The starting design was an antibody Fv set against a largely helical patch on a DUF732 domain-containing protein from an unclassified Nyceiraevirus.

Target: MTACSSESEPVATTTVTESAAPSTWSSAAQDQTFLAQVELIDEFSSTSRASKIDMGRNVCVGYEQGKQMGVLQILIEEYNADAAASFMHAATSVYCPEHLR

Starting design: VH: QVQLVQSGAEVKKPGSSVKVSCKASGGTFSNMYISWVRQAPGQGLEWMGSIRTGKGTTNYAQKFQGRVTITADESTSTAYMELSSLRSEDTAVYYCARREFGRFNHWGQGTLVTVSS VL: DIQMTQSPSSVSASVGDRVTITCRASQGIDYYLNWYQQKPGKAPKLLIYAAVFLHSGVPSRFSGSGSGTDFTLTISSLQPEDFATYYCQQSGVLYTFGQGTKVEIK

Modelled complex:
Amino acid sequence: MTACSSESEPVATTTVTESAAPSTWSSAAQDQTFLAQVELIDEFSSTSRASKIDMGRNVCVGYEQGKQMGVLQILIEEYNADAAASFMHAATSVYCPEHLR
Amino acid sequence: QVQLVQSGAEVKKPGSSVKVSCKASGGTFSNMYISWVRQAPGQGLEWMGSIRTGKGTTNYAQKFQGRVTITADESTSTAYMELSSLRSEDTAVYYCARREFGRFNHWGQGTLVTVSS
Amino acid sequence: DIQMTQSPSSVSASVGDRVTITCRASQGIDYYLNWYQQKPGKAPKLLIYAAVFLHSGVPSRFSGSGSGTDFTLTISSLQPEDFATYYCQQSGVLYTFGQGTKVEIK
Repeated sequence: MTACSSESEPVATTTVTESAAPSTWSSAAQDQTFLAQVELIDEFSSTSRASKIDMGRNVCVGYEQGKQMGVLQILIEEYNADAAASFMHAATSVYCPEHLR
Repeated sequence: QVQLVQSGAEVKKPGSSVKVSCKASGGTFSNMYISWVRQAPGQGLEWMGSIRTGKGTTNYAQKFQGRVTITADESTSTAYMELSSLRSEDTAVYYCARREFGRFNHWGQGTLVTVSS
Repeated sequence: DIQMTQSPSSVSASVGDRVTITCRASQGIDYYLNWYQQKPGKAPKLLIYAAVFLHSGVPSRFSGSGSGTDFTLTISSLQPEDFATYYCQQSGVLYTFGQGTKVEIK
């Protein structure tokens, strides 16, 4: 089950900002959830898990600064538009669902 | 974790060829982008070319077109760079690097090739 | 081919200084720009990719900015381990490195 920390409702907690390195309690769960989604995409089968997580987290850093197109352009160039869109969606839905539209 | 281990240093005579190996471990080798980058003593980094493993598609820097051949062996998870017609200015450290998501984020340890008469 | 020009060629700085290195592309490369650090006898190490994104494990004192043709690497407060040579690298059309910028202890 997705353990998306954005569904946490603690009133006084500096709960995860999905675009930044989240607080320690949800980081590993978010990474595992993200990897489970991205590893279903054949185009990413040869890419290391560390690189997937690094890029996935930087999708949200990009959204916070209006620079997510840099990540998207890399993915389209390396793979294709459909794989790139799926990656962006998986990263956004897991790490920064507030940026989903 | 991806690791790239290169073959050892070589001393070559002008006019000969050198073939440097780069063994990849810790991941799936097919559809891997392997590049070769060299650095002459006291000089900057120079991209030579790349291969997409599995498909075998190569790209070469114009400077090295015709002298460099990049290959890959799927059964041993090893990429190779062969540079022919060696000259003294080809003396350099030769790196292999894996490209993931548009950046060279994994590098081999480098292989010194010395070309001396 | 896209030429990459770094400035300055070298900088002499003290621990705690702010260091700025620029990189200019001969034509537009959008965000296809990476930064690497290299210490003597070592392979290059990725710092920044897509002009602005910090690679995992890289200290937050490093930052990248720019797009199109003009790019900047900034070290906000130089540390002893930051004395190295820095390279920009475009990935818009094949790959081209800048000539490098050596950051030396003053």

Numbering is sequential along each chain; binder residues are marked VH or VL, and the rest belong to the target. CDR-H3 reached from the target's loop at Ser46 to its helical Glu78, with VH Phe101 among mostly hydrophobic side chains. CDR-L2 and the adjoining framework lay along Asp54, Asn58 and the surface around Gly70, while CDR-L1 met Gln73, Ile74 and Glu77.

All structures and binding outcomes here came from computation, not experiment. Each variant was compared with its parent, the best design up to that point.

## VL Asp30Tyr

VL Asp30Tyr reduced predicted binding. The aspartate had only grazed the target's Gln73, and the tyrosine variant could not be docked with confidence. A bulky ring may fit poorly at this edge, though so faint an original contact explains little.

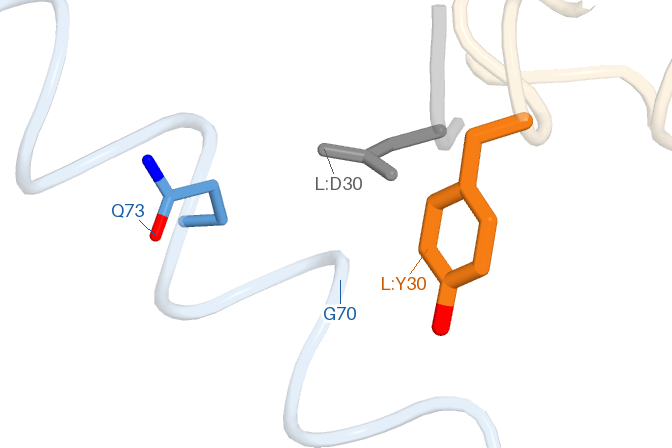
VL Asp30Tyr near Gly70 and Gln73, with the old side chain in gray, the new one in orange and target residues in blue. Here and below, any dashes link polar atoms that lie close in one sampled model; the discussion ignores those that don't recur across predictions.

## VL Tyr49His

VL Tyr49His gave a predicted loss. This framework tyrosine had hydrogen-bonded to Asp54 and Asn58 and packed against both, as well as Met55. With histidine, the binding arrangement was uncertain. The shorter side chain probably could not combine the same polar reach and packing surface.

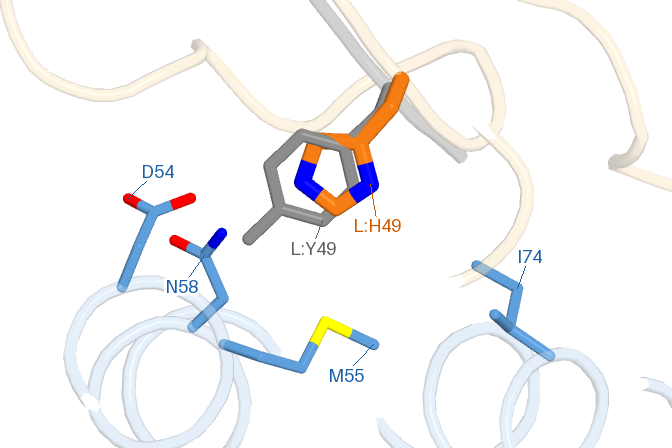
VL Tyr49His beside the target's Asp54, Met55, Asn58 and Ile74.

## VH His106Gln and VL Leu54Tyr

Predicted binding fell with VH His106Gln/VL Leu54Tyr. The histidine had brushed Ser48 and Ser51, whereas glutamine made no stable contact. VL position 54 kept its hydrogen bond to Asn58, which used the binder's backbone.

Elsewhere, VL Tyr32 gained a hydrogen bond to Gln73, but VH Arg103 lost one to Ser51, and VL Phe53 stopped packing against Lys67 and Gly70. Neither edit could be blamed individually.

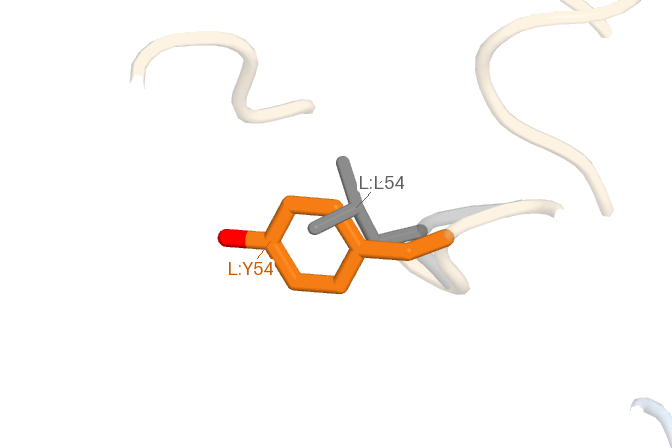
VL Leu54Tyr, with no target residue near enough to be drawn.

## VH Arg98Tyr

VH Arg98Tyr led to a predicted loss. Tyrosine preserved the arginine's hydrogen bond to the backbone of Ser46, yet other contacts disappeared: VH Arg103 with Ser51, VL Tyr49 with the Asp54 backbone, and VL Phe53 with Gly70. The rigid ring may have shifted how the Fv sat.

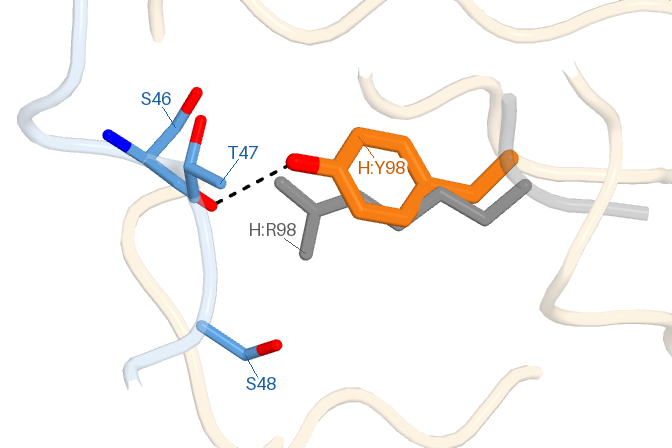
VH Arg98Tyr next to the target's Ser46, Thr47 and Ser48.

## VH Gly102Lys

VH Gly102Lys improved predicted binding. Glycine's backbone hydrogen bond to Glu78 gave way to lysine packing against Ile74, while VL Phe53 lost contact with Gly70. Lysine's long hydrocarbon stem can cover a hydrophobic residue, and its positive tip plausibly suited nearby Glu77 and Glu78. This variant became the parent.

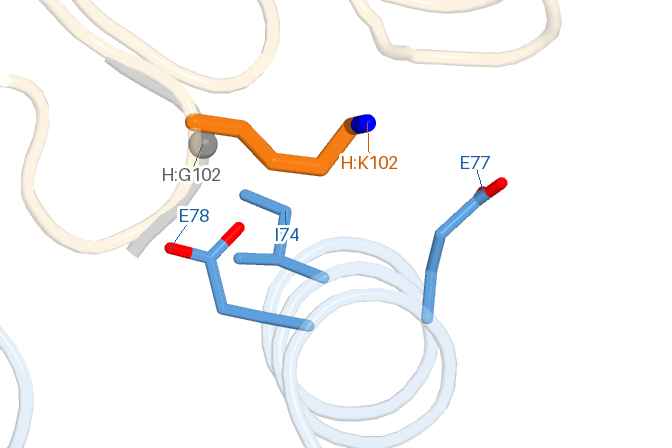
VH Gly102Lys alongside the target's Ile74, Glu77 and Glu78.

## VH Phe101Asn

VH Phe101Asn caused a large predicted loss. In the parent, the phenylalanine nestled among Phe44, Thr47, Ser51, Met55, Leu75 and Tyr79. The asparagine variant had no reliable placement. A small polar amide would likely leave much of this oily pocket empty.

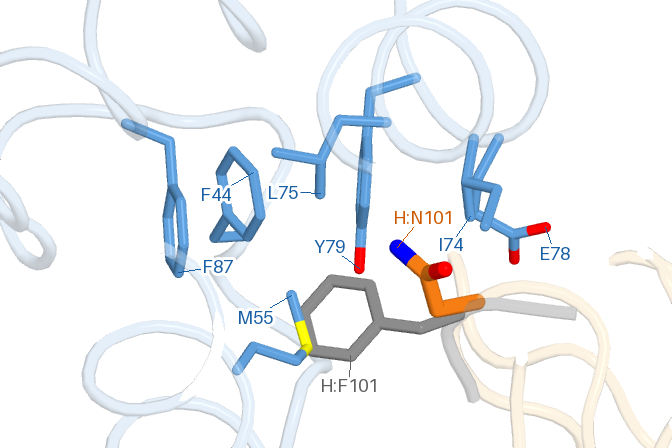
VH Phe101Asn amid the target's Phe44, Met55, Ile74, Leu75, Glu78, Tyr79 and Phe87.

## VH Phe101Arg

With VH Phe101Arg, predicted binding dropped sharply. The ring's pocket contacts were replaced by no dependable model of the complex. Arginine has ample length, but burying its charge beside Met55 and Leu75 would probably be costly.

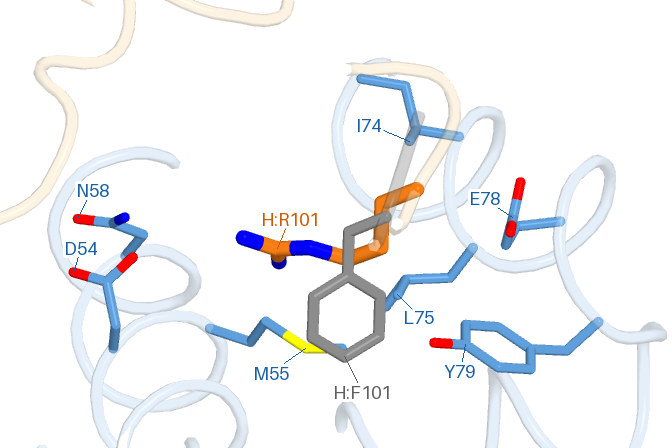
VH Phe101Arg with the target's Asp54, Met55, Asn58, Ile74, Leu75, Glu78 and Tyr79.

## VH Phe101Tyr

VH Phe101Tyr greatly reduced predicted binding. Although tyrosine retains the ring that had packed against Phe44, Leu75 and Tyr79, the Fv's position was again uncertain. The pocket may lack either room or a hydrogen-bond partner for the added hydroxyl, so aromatic character alone seemed insufficient.

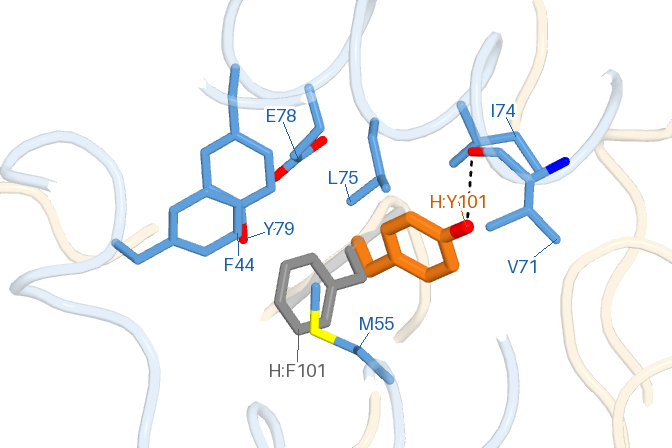
VH Phe101Tyr among the target's Phe44, Met55, Val71, Ile74, Leu75, Glu78 and Tyr79.

## VH Glu100Ser and Phe101Gln

VH Glu100Ser/Phe101Gln produced a large predicted loss. The glutamate had hydrogen-bonded to Ser51 and to both the side chain and backbone of Ser48, while the phenylalanine filled the pocket. No trustworthy arrangement emerged for the variant. A polar glutamine in the pocket might account for this, given the earlier edits there, but the serine's effect could not be separated.

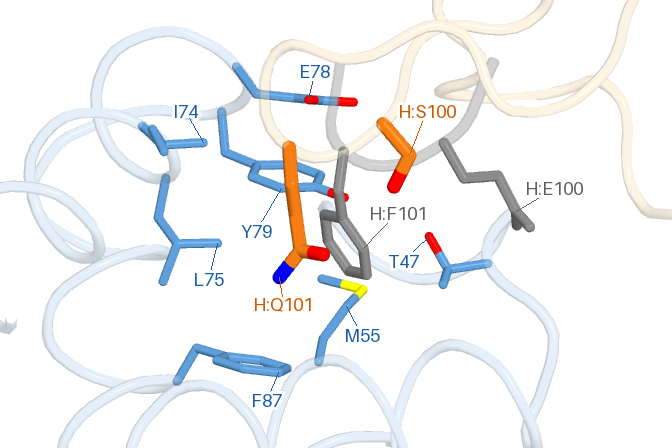
VH Glu100Ser/Phe101Gln near the target's Thr47, Met55, Ile74, Leu75, Glu78, Tyr79 and Phe87.

## VH Lys102Leu

Predicted binding was much reduced by VH Lys102Leu. Lysine had rested against Ile74, and the leucine variant could not be positioned confidently. Since leucine is well suited to hydrophobic packing, lysine probably offered something more, such as flexibility or a charge matching the neighboring target glutamates.

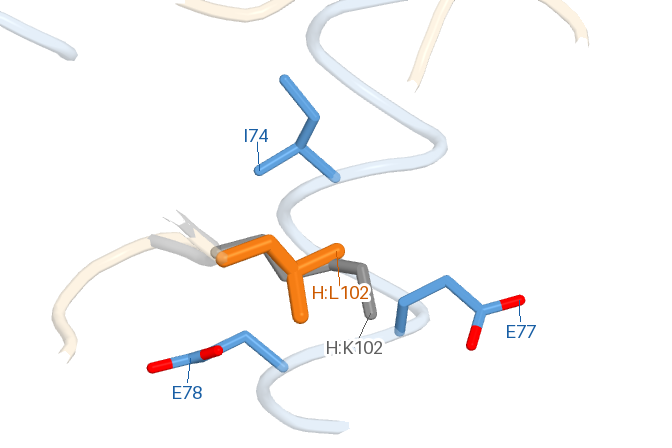
VH Lys102Leu beside the target's Ile74, Glu77 and Glu78.

## VL Phe53Thr

VL Phe53Thr brought a large predicted loss. The ring had spanned Asn58, Val61, Gly62, Lys67 and Val71, whereas threonine reached only Asn58, adding a hydrogen bond there. VL Tyr49 also lost its packing against Met55 and hydrogen bonds to Asp54 and Asn58.

New contacts from VH Tyr33 to Glu78 and VH Glu100 to Thr47 did not compensate. The broad ring apparently both covered this surface and helped seat its neighbors.

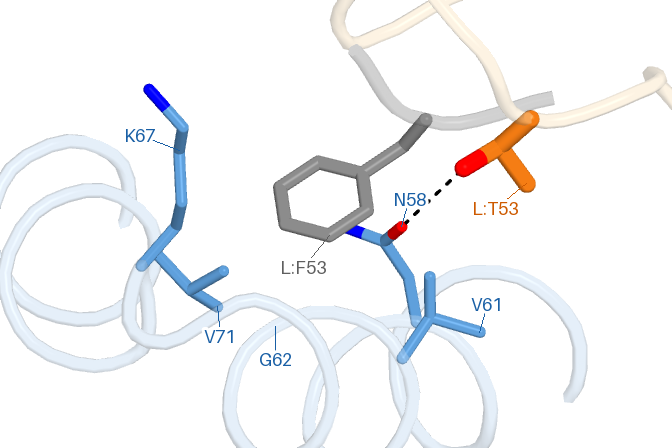
VL Phe53Thr against the target's Asn58, Val61, Gly62, Lys67 and Val71.

## VL Tyr32Leu

VL Tyr32Leu delivered a large predicted gain. Tyrosine had hydrogen-bonded to Glu77 and the Gln73 backbone while packing against Ile74. Leucine gave up both bonds and packed against Gln73 and Ile74.

Its neighbors engaged too: VL Asp30 packed against and hydrogen-bonded to Gln73, and the backbone of VL Tyr31 bonded to the same residue. A smaller nonpolar side chain may have let CDR-L1 settle closer to the helix. The edit was carried forward.

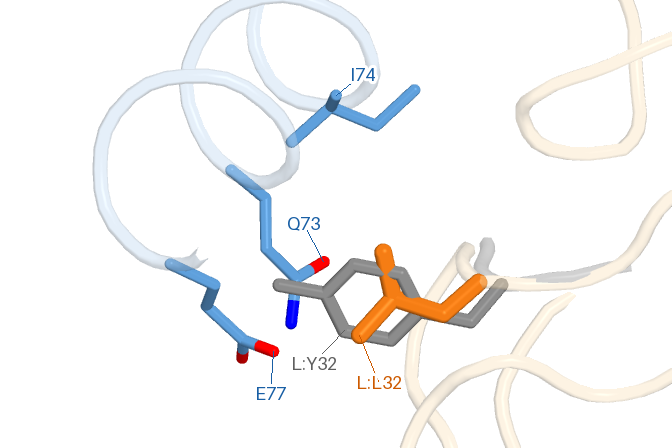
VL Tyr32Leu facing the target's Gln73, Ile74 and Glu77.

## VL Asp30Gly and Gly92Arg

Predicted binding improved with VL Asp30Gly/Gly92Arg. Position 30 surrendered its hydrogen bond and packing with Gln73, leaving only a faint touch. In CDR-L3, where glycine had scarcely reached Glu77, arginine packed against it and formed a salt bridge. VH Lys102 meanwhile lost the salt bridge it made to Glu77 in the parent.

Both edits made the binder more positive near an acidic patch, which may have helped, but neither was tested alone. Both entered the new parent.

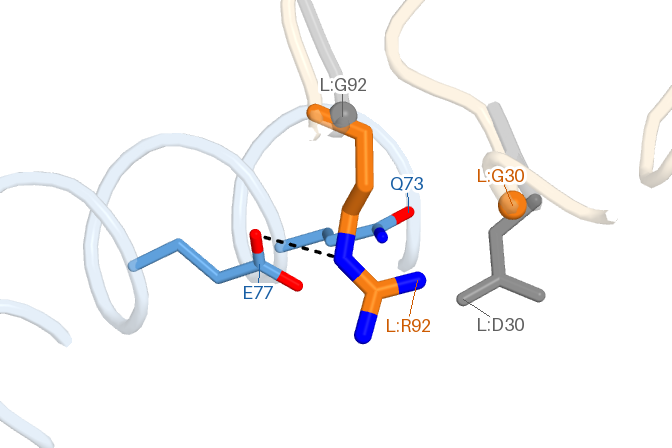
VL Asp30Gly/Gly92Arg with the target's Gln73 and Glu77.

## VL Leu32Met

VL Leu32Met left predicted binding essentially unchanged. Methionine kept leucine's packing against Gln73 and Ile74 and extended it to Glu77, with no evident benefit. The site seemed to accept either aliphatic shape, and the parent retained leucine.

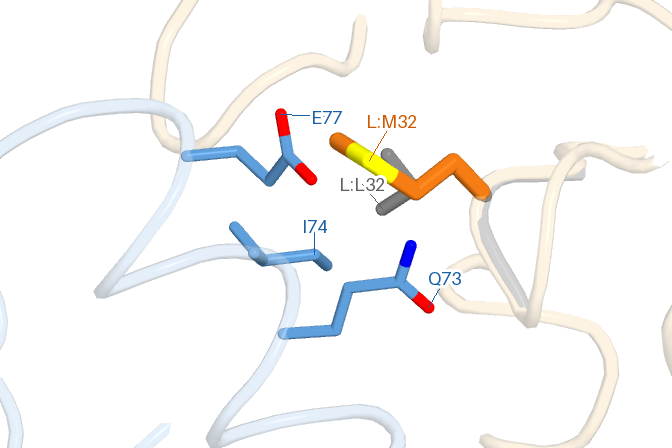
VL Leu32Met next to the target's Gln73, Ile74 and Glu77.

## VH Arg99Tyr and VL Phe53Glu

VH Arg99Tyr/VL Phe53Glu resulted in a large predicted loss. The arginine's salt bridge to Glu78 vanished, and tyrosine found no lasting contact. At VL position 53, glutamate kept Asn58 and Val71 but lost Val61, Gly62, Lys67 and Gly70.

VH Lys102 picked up a salt bridge to Glu78, while VH Glu100 lost packing against Ser48 and Ser51, and VL Tyr49 against Asn58. Removing the ring echoed the threonine variant, although either edit could have contributed.

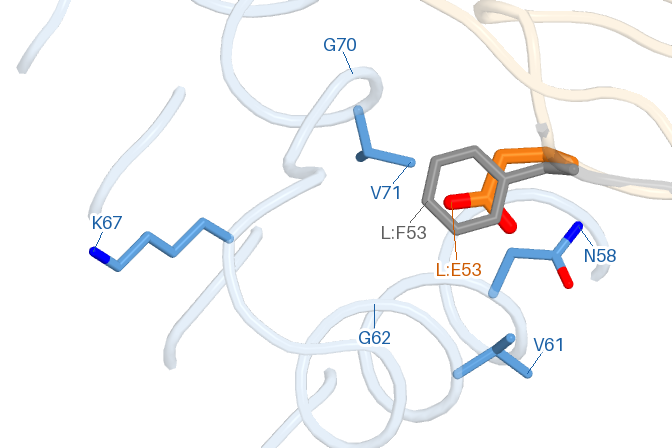
VL Phe53Glu by the target's Asn58, Val61, Gly62, Lys67, Gly70 and Val71.

## What the predictions favor

The best design combined VH Gly102Lys with VL Asp30Gly/Tyr32Leu/Gly92Arg. Its predicted binding was greatly improved over the start, and its interface was modelled with confidence.

Final design: VH: QVQLVQSGAEVKKPGSSVKVSCKASGGTFSNMYISWVRQAPGQGLEWMGSIRTGKGTTNYAQKFQGRVTITADESTSTAYMELSSLRSEDTAVYYCARREFKRFNHWGQGTLVTVSS VL: DIQMTQSPSSVSASVGDRVTITCRASQGIGYLLNWYQQKPGKAPKLLIYAAVFLHSGVPSRFSGSGSGTDFTLTISSLQPEDFATYYCQQSRVLYTFGQGTKVEIK

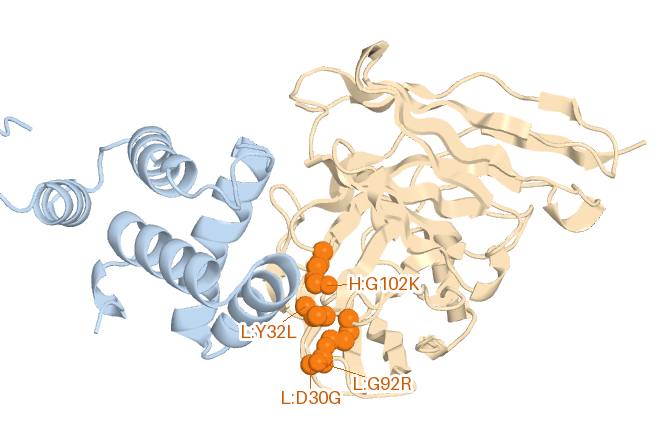
The final complex, with the target in pale blue, the binder in pale orange and side chains that differ from the start as orange spheres.

The predictions favor two phenylalanines: VH Phe101 in the pocket lined by Phe44, Met55, Leu75 and Tyr79, and VL Phe53 across the surface from Asn58 to Val71. Around them, they favor keeping VL Tyr49 against Asp54 and Asn58, and VH Arg98 by Ser46. VH Glu100 and Arg103 supplied further polar contacts around Ser51, though their individual worth was untested.

Beside Gln73 and Ile74, the preference is for leucine or methionine at VL position 32. Near Glu77 and Glu78, the models point to long, positive side chains: VH Lys102 and, on evidence from paired edits only, VH Arg99 and VL Arg92.

They argue against polar groups in the pocket, even a single hydroxyl, against smaller polar replacements for VL Phe53, and against leucine at VH position 102. Tyrosine is also best avoided at VL positions 30 and 32, where smaller side chains fared better in the predictions.